# Fitting a Helical Minibinder to a Blue Copper Domain Protein

How can a pair of helices cover exposed aromatic and methionine side chains while accommodating the positive charges and backbone groups around them? That is the problem posed by this site on a blue (type 1) copper domain-containing protein from Pseudomonadota.

Target sequence: MLFFIFHNFAKKTMKKVILFVVSLMLATSLAYAKKPHGPKAIEVKVSVGTQDGKMQFIPNNLTFKRGNYYKLVITNPSSVDHYFTSDALATHVFTRKVEVMDSKGETIAEIHGSIHDMELKPGVSVAWYFFPMTKGKNLKLYCHKKGHEAHGMVGTIDIVGSLK

Starting binder: SKEEERQKEFEKEMRQLLRKMDKKLREILRRSGKLSKEEAKEELREFIREFRRRFLQIFDKYEN

Here is the predicted structure of the unmutated complex.
Amino acid sequence: MLFFIFHNFAKKTMKKVILFVVSLMLATSLAYAKKPHGPKAIEVKVSVGTQDGKMQFIPNNLTFKRGNYYKLVITNPSSVDHYFTSDALATHVFTRKVEVMDSKGETIAEIHGSIHDMELKPGVSVAWYFFPMTKGKNLKLYCHKKGHEAHGMVGTIDIVGSLK
Amino acid sequence: SKEEERQKEFEKEMRQLLRKMDKKLREILRRSGKLSKEEAKEELREFIREFRRRFLQIFDKYEN
Repeated sequence: MLFFIFHNFAKKTMKKVILFVVSLMLATSLAYAKKPHGPKAIEVKVSVGTQDGKMQFIPNNLTFKRGNYYKLVITNPSSVDHYFTSDALATHVFTRKVEVMDSKGETIAEIHGSIHDMELKPGVSVAWYFFPMTKGKNLKLYCHKKGHEAHGMVGTIDIVGSLK
Repeated sequence: SKEEERQKEFEKEMRQLLRKMDKKLREILRRSGKLSKEEAKEELREFIREFRRRFLQIFDKYEN
């Protein structure tokens, strides 16, 4: 009798502890999943290629100020693959992250680290979050898909501004 | 608003860190003629590592 009562009491107590721990885990997971917005970034948009099939960056010049936090949204609206390639941009900025988005605009991957080169499939977008560190003028941007640079798929990037 | 003030503090901290980075980089470049190639590379590597860490710390503070 006494061992049976103790055994049943211990089972009820263990269930309550398990339910409490699961509730804490769910609450902490929910809190992390619903983390509010980080710092606001200035959105800048650029296309690699055009919907009518031109080998161009639109716009083909980008300007960033030091001391500002940017979200560069790069989209391929065309039917062919295009690169966004700039060693100079990659080395002149601190990259917080690059988010890869599907055709519905949903984030499907997040990349941390310096990114020198991106190939975008048709309909893909990426969001490159960065903070410009070092000034530079006429920094090179190009697409290295075969023949595209030769057909004028180039751009320039300027990083300007005093920190006073 | 509290959101605007938090954004202003983030921007202030990031710009302050960037000014410290500029000062340190100018110091390294000013001394670079007195360093061996290997010494200059190591100083620049340590500089990049330190300031990347400090930028990430600011982001962590304001994202959490």

Binder helix 1 lays F10, M14 and L18 across target P39, Y69, F131 and M133, while helix 2 gathers F55, L56 and F59 around target F94. All structures and effects here are computed, and none is confirmed by experiment. Each mutant is compared with the parent sequence, meaning the best design so far.

## The central hydrophobic patch

Is F55Y deleterious to binding? Yes, it is predicted to be. Binder F55 rests against target F94, F131 and M133, whereas tyrosine meets F94 and R96 in a shifted pose. The added hydroxyl probably suits this nonpolar patch poorly, and F55 stays.

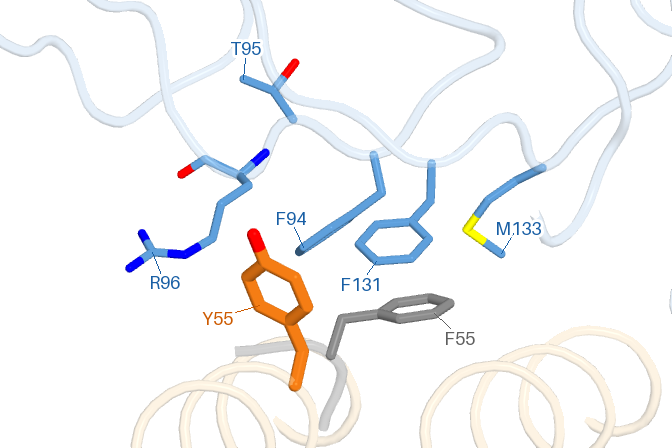
F55Y near target F94, R96, F131 and M133, with the old side chain gray, the new one orange and target residues blue. Dashes in these pictures mark polar contacts in a single prediction; the discussion ignores those that don't recur across predictions.

Are R15K, R19Q and F55Y together likely to hurt the interaction? Yes, the predicted loss is large. Binder K15 lacks the arginine's hydrogen bonds to target G67 and N68, and Y55 again leaves F131 and M133, although Q19 and Y55 bond to the target backbone at L163 and T95. The loss exceeds that of F55Y alone, suggesting a cost from one or both helix 1 edits.

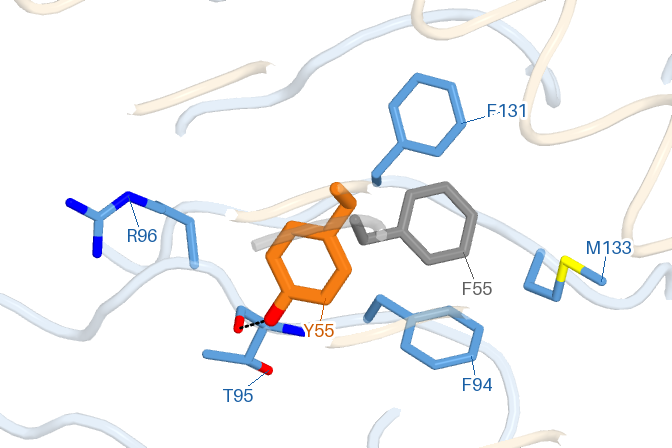
F55Y in the combined mutant, beside target F94, T95, F131 and M133.

Would L18W make the binder bind any differently? Yes, far more weakly in the prediction. Binder L18 fits among target F131, M133 and L163. Tryptophan hydrogen-bonds to the M133 backbone but leaves F131, and the salt bridge from binder D22 to target R66 disappears. The ring appears too bulky here.

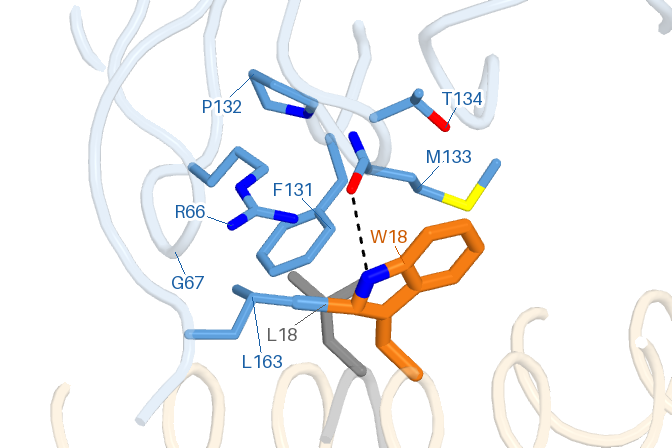
L18W among target R66, F131, M133 and L163.

## Helix 2 and the connecting loop

Does R52Y at least equal the parent sequence? Yes, its predicted binding is about the same. Either side chain lies against target F94, so a ring can apparently replace arginine's long stem. Like other neutral edits, it is not carried forward.

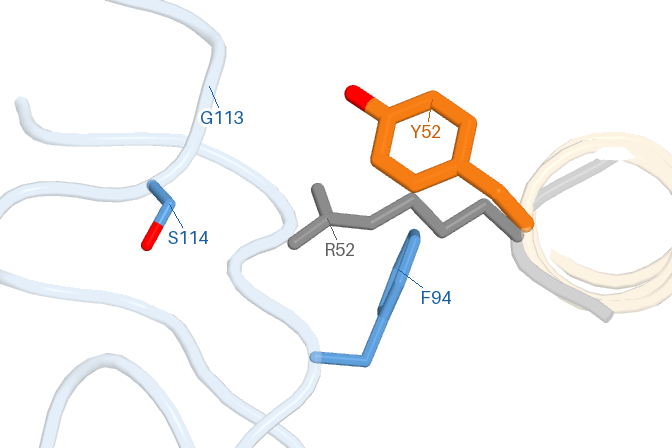
R52Y beside target F94, G113 and S114.

Is L35K harmful to binding? No, it is computed to be neutral. Neither residue at this binder loop position makes lasting contact with the target, which probably explains the tolerance.

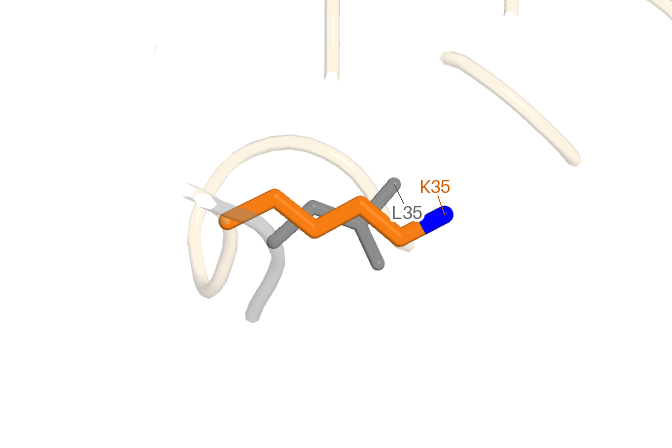
L35K, with no target residue close enough to draw.

Should L56E be expected to hurt the interaction? No, predicted binding stays much the same. Glutamate still touches target F94, and both it and binder D60 form salt bridges with target R96. These may offset the loss of leucine's hydrophobic surface.

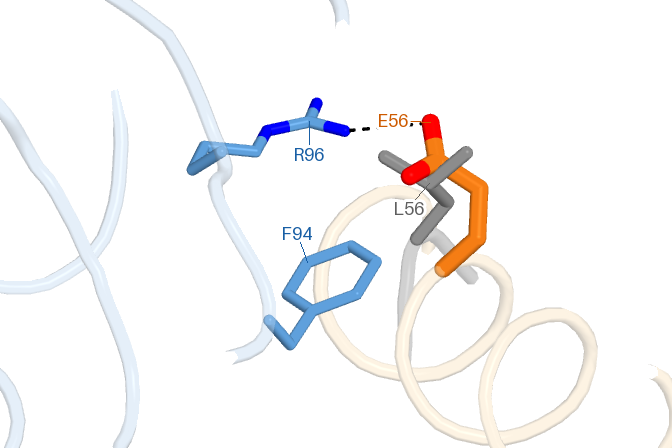
L56E beside target F94 and R96.

Would I48M change how tightly the binder holds? Yes, it is predicted to bind more strongly. Binder I48 has no stable target contact, while methionine just grazes target M133. Its longer, flexible chain may extend the hydrophobic patch, though so light a touch is an incomplete explanation. I48M joins the parent sequence.

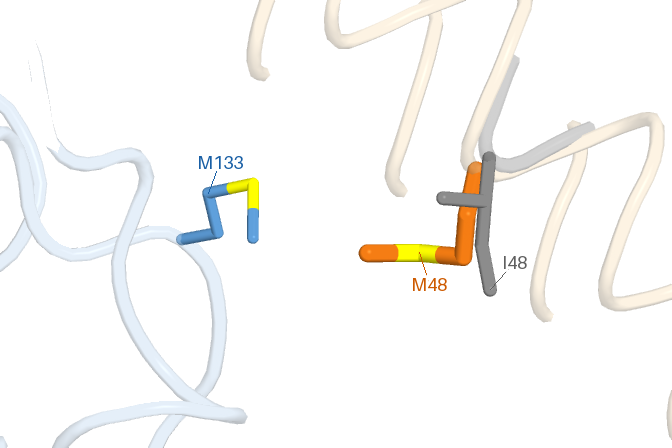
I48M near target M133.

## The rim of the interface

Does E63Q meet the standard of the updated parent sequence? No, its predicted binding falls short. Binder E63 forms a salt bridge with target R96, while Q63 instead makes a backbone-to-backbone hydrogen bond with target G38. Since the side chains are similar in size, the missing charge is the likely cause.

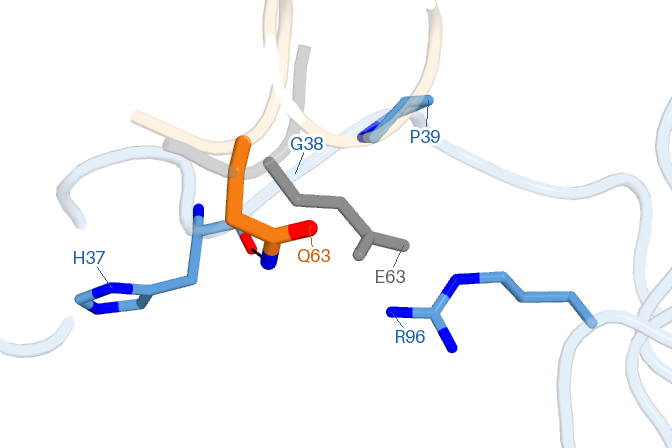
E63Q near target G38, P39 and R96.

Is the combination of L25R, R45K and Y62F deleterious? No, it is predicted to be advantageous, and all three edits enter the parent sequence. Binder L25 only brushes target T134, whereas R25 hydrogen-bonds to T134 and the M133 backbone, despite the nearby positive charge of target R66. Binder position 45 remains without steady contact, and F62 meets target P39 as tyrosine does. Elsewhere, binder M48 settles against M133 and R52 bonds to the target's V93 backbone. R25 is a plausible contributor, but no edit is tested alone.

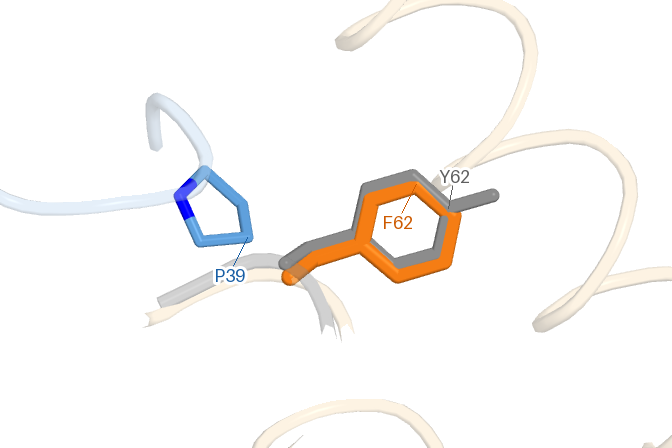
Y62F beside target P39.

Is E63D likely to hurt the interaction? No, it is expected to stay about the same. The shorter aspartate still pairs with target R96. Read alongside E63Q, this suggests that charge matters more than length.

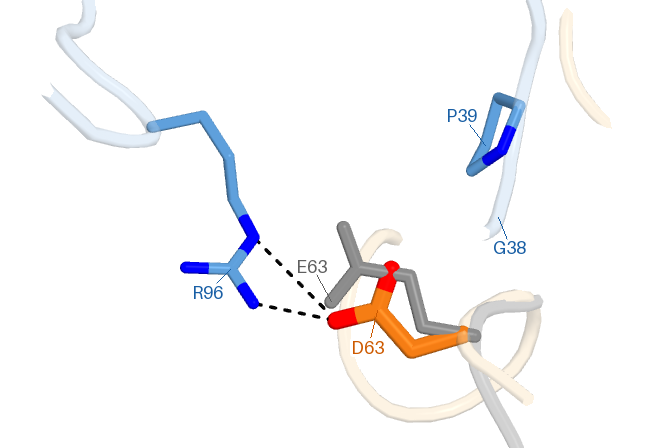
E63D near target G38, P39 and R96.

Would R52K bind any differently from the parent sequence? No, the prediction is essentially unchanged. Lysine gives up a hydrogen bond to the target's V93 backbone but keeps the contact with F94, so that bond seems dispensable.

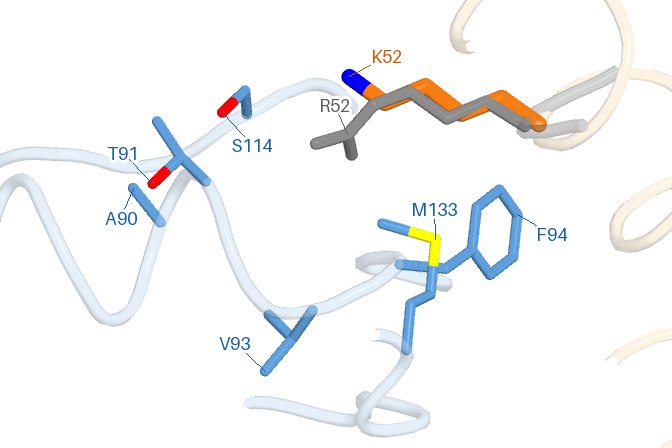
R52K near target V93, F94 and M133.

## The nonpolar faces of both helices

Does a mutant with M14A, M21F and L56A measure up to the parent sequence? No, its modelled binding is weaker. The edited positions still touch target F131, M133 and F94, respectively, but binder R25 loses its hydrogen bonds to M133 and T134. The alanines probably cover less aromatic surface, although this mutant cannot separate the edits.

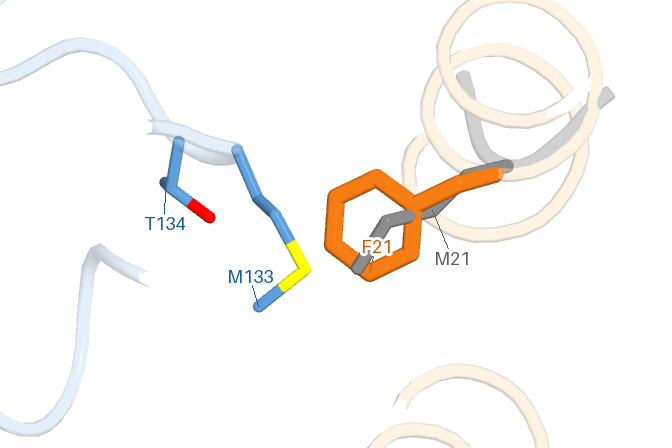
M21F beside target M133 and T134.

Are M21F, L29K and L56A together deleterious? Yes, predicted binding declines. Binder F21 keeps the contact with target M133, and position 29 has no steady partner before or after. A56, however, leaves target F94, the pose moves, and binder R15 and R25 lose hydrogen bonds to the target backbone. Reduced packing on F94 may contribute.

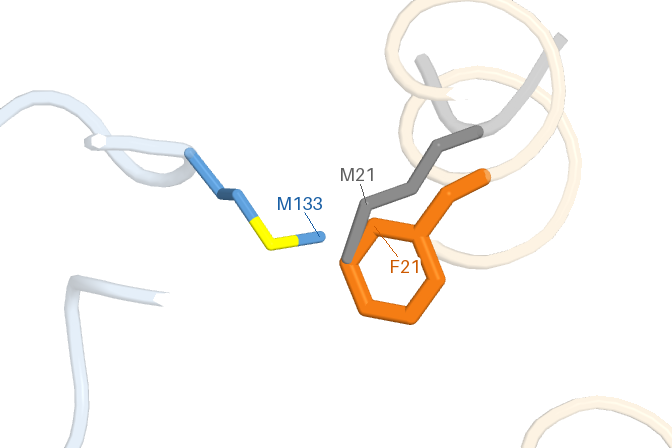
M21F beside target M133.

Is L56A alone likely to hurt the interaction? Yes, and the predicted damage is large. The position loses target F94, and the binder shifts, with its R15 bonding to the backbone of target S162 instead of G67. Because glutamate is tolerated here, reach may matter more than strict hydrophobicity. Both combinations containing L56A suffer less, hinting that their shared M21F cushions the loss.

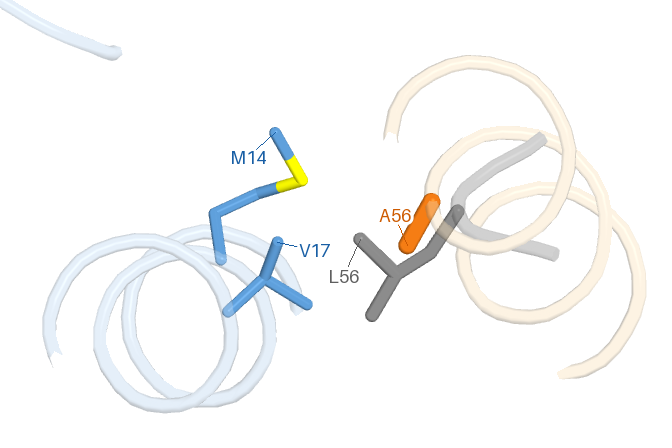
L56A with the old binder laid onto the new pose, showing the target's M14 and V17.

Would M14A alone alter binding? Yes, it is computed to be far weaker. Alanine still touches target F131, but binder L18 loses target R66 and binder M21 loses target M133. Methionine's bulk may support the neighboring packing. The combination with M21F and L56A does less harm, so these effects do not simply add, and the contacts do not show why.

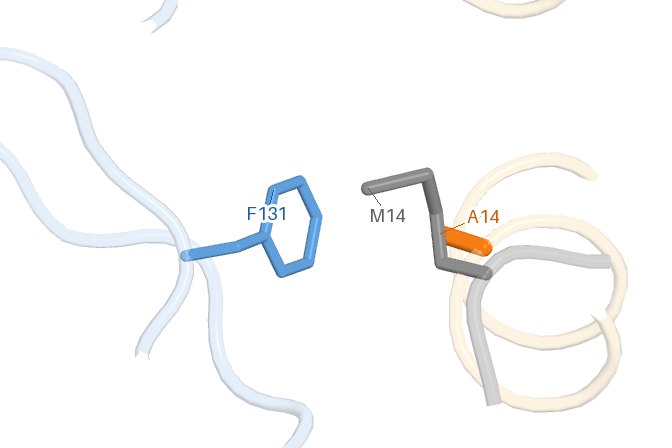
Binder M14A beside target F131.

Does F10W clear the bar set by the parent sequence? No, its predicted binding falls far short. Tryptophan keeps target P39 and Y69 and adds F131, yet binder L18 loses target R66 and R25 loses its bond to the target's M133 backbone. The larger ring may disturb how the rest of helix 1 sits.

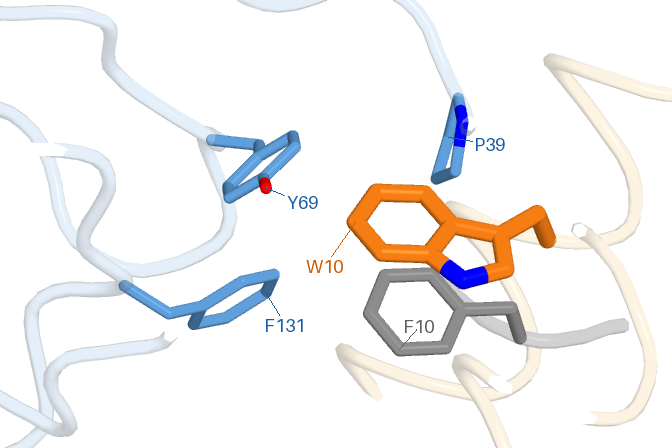
F10W among target P39, Y69 and F131.

Is combining F10R, L56M and F59W deleterious? Yes, severely so in the prediction. In the parent sequence, these positions collectively cover target P39, Y69, F94 and R96. The mutant cannot be placed reliably on the target, so its contacts are unknown. Added charge and bulk may disrupt the packing, but no single edit can be blamed.

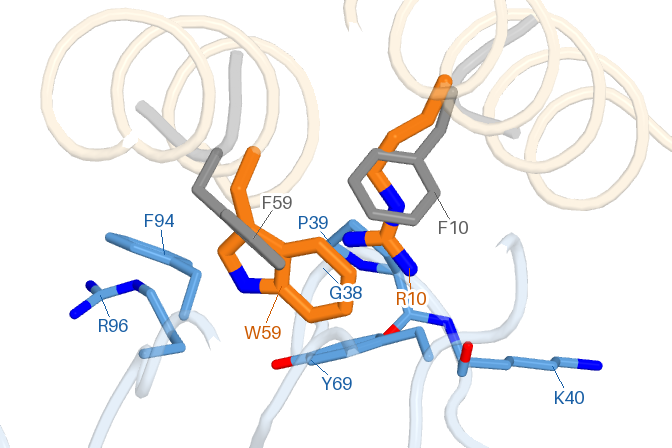
F59W and F10R laid onto the earlier design's pose, near target P39, Y69, F94 and R96.

## The whole interface

The best design carries L25R, R45K, I48M and Y62F. It is predicted to bind far better than the starting binder, with a confidently modelled interface.

Final binder: SKEEERQKEFEKEMRQLLRKMDKKRREILRRSGKLSKEEAKEELKEFMREFRRRFLQIFDKFEN

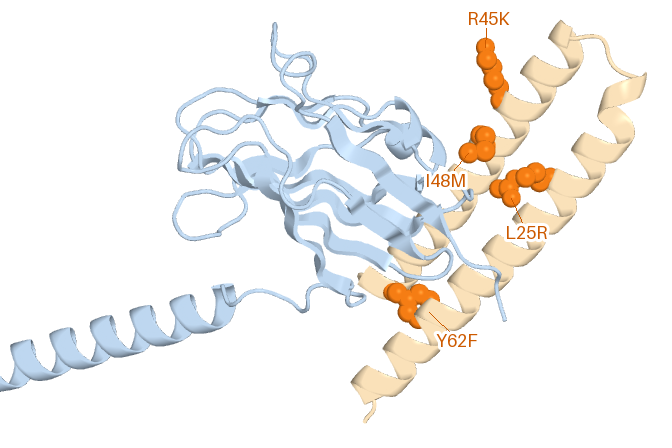
The final complex, with the target pale blue, the binder pale orange and side chains that differ from the start as orange spheres.

The predictions favor a closely fitted nonpolar center. Binder F10 covers target P39 and Y69, while M14, L18 and F55 share the surface formed by F94, F131 and M133. Binder F59 also lies on this surface, though it is never edited alone. Methionine is preferred to isoleucine at binder position 48, and position 56 appears to need enough length to lie against target F94, as leucine or glutamate does.

At the rim, the predictions favor an acidic residue at binder position 63, facing target R96. They also support keeping binder R15 and R25 as hydrogen-bond donors, although that evidence comes only from combined edits. Position 52 accepts arginine, lysine or tyrosine. The binder edits to avoid are tryptophan at 10 or 18, alanine at 14 or 56, tyrosine at 55, and removal of the negative charge at 63.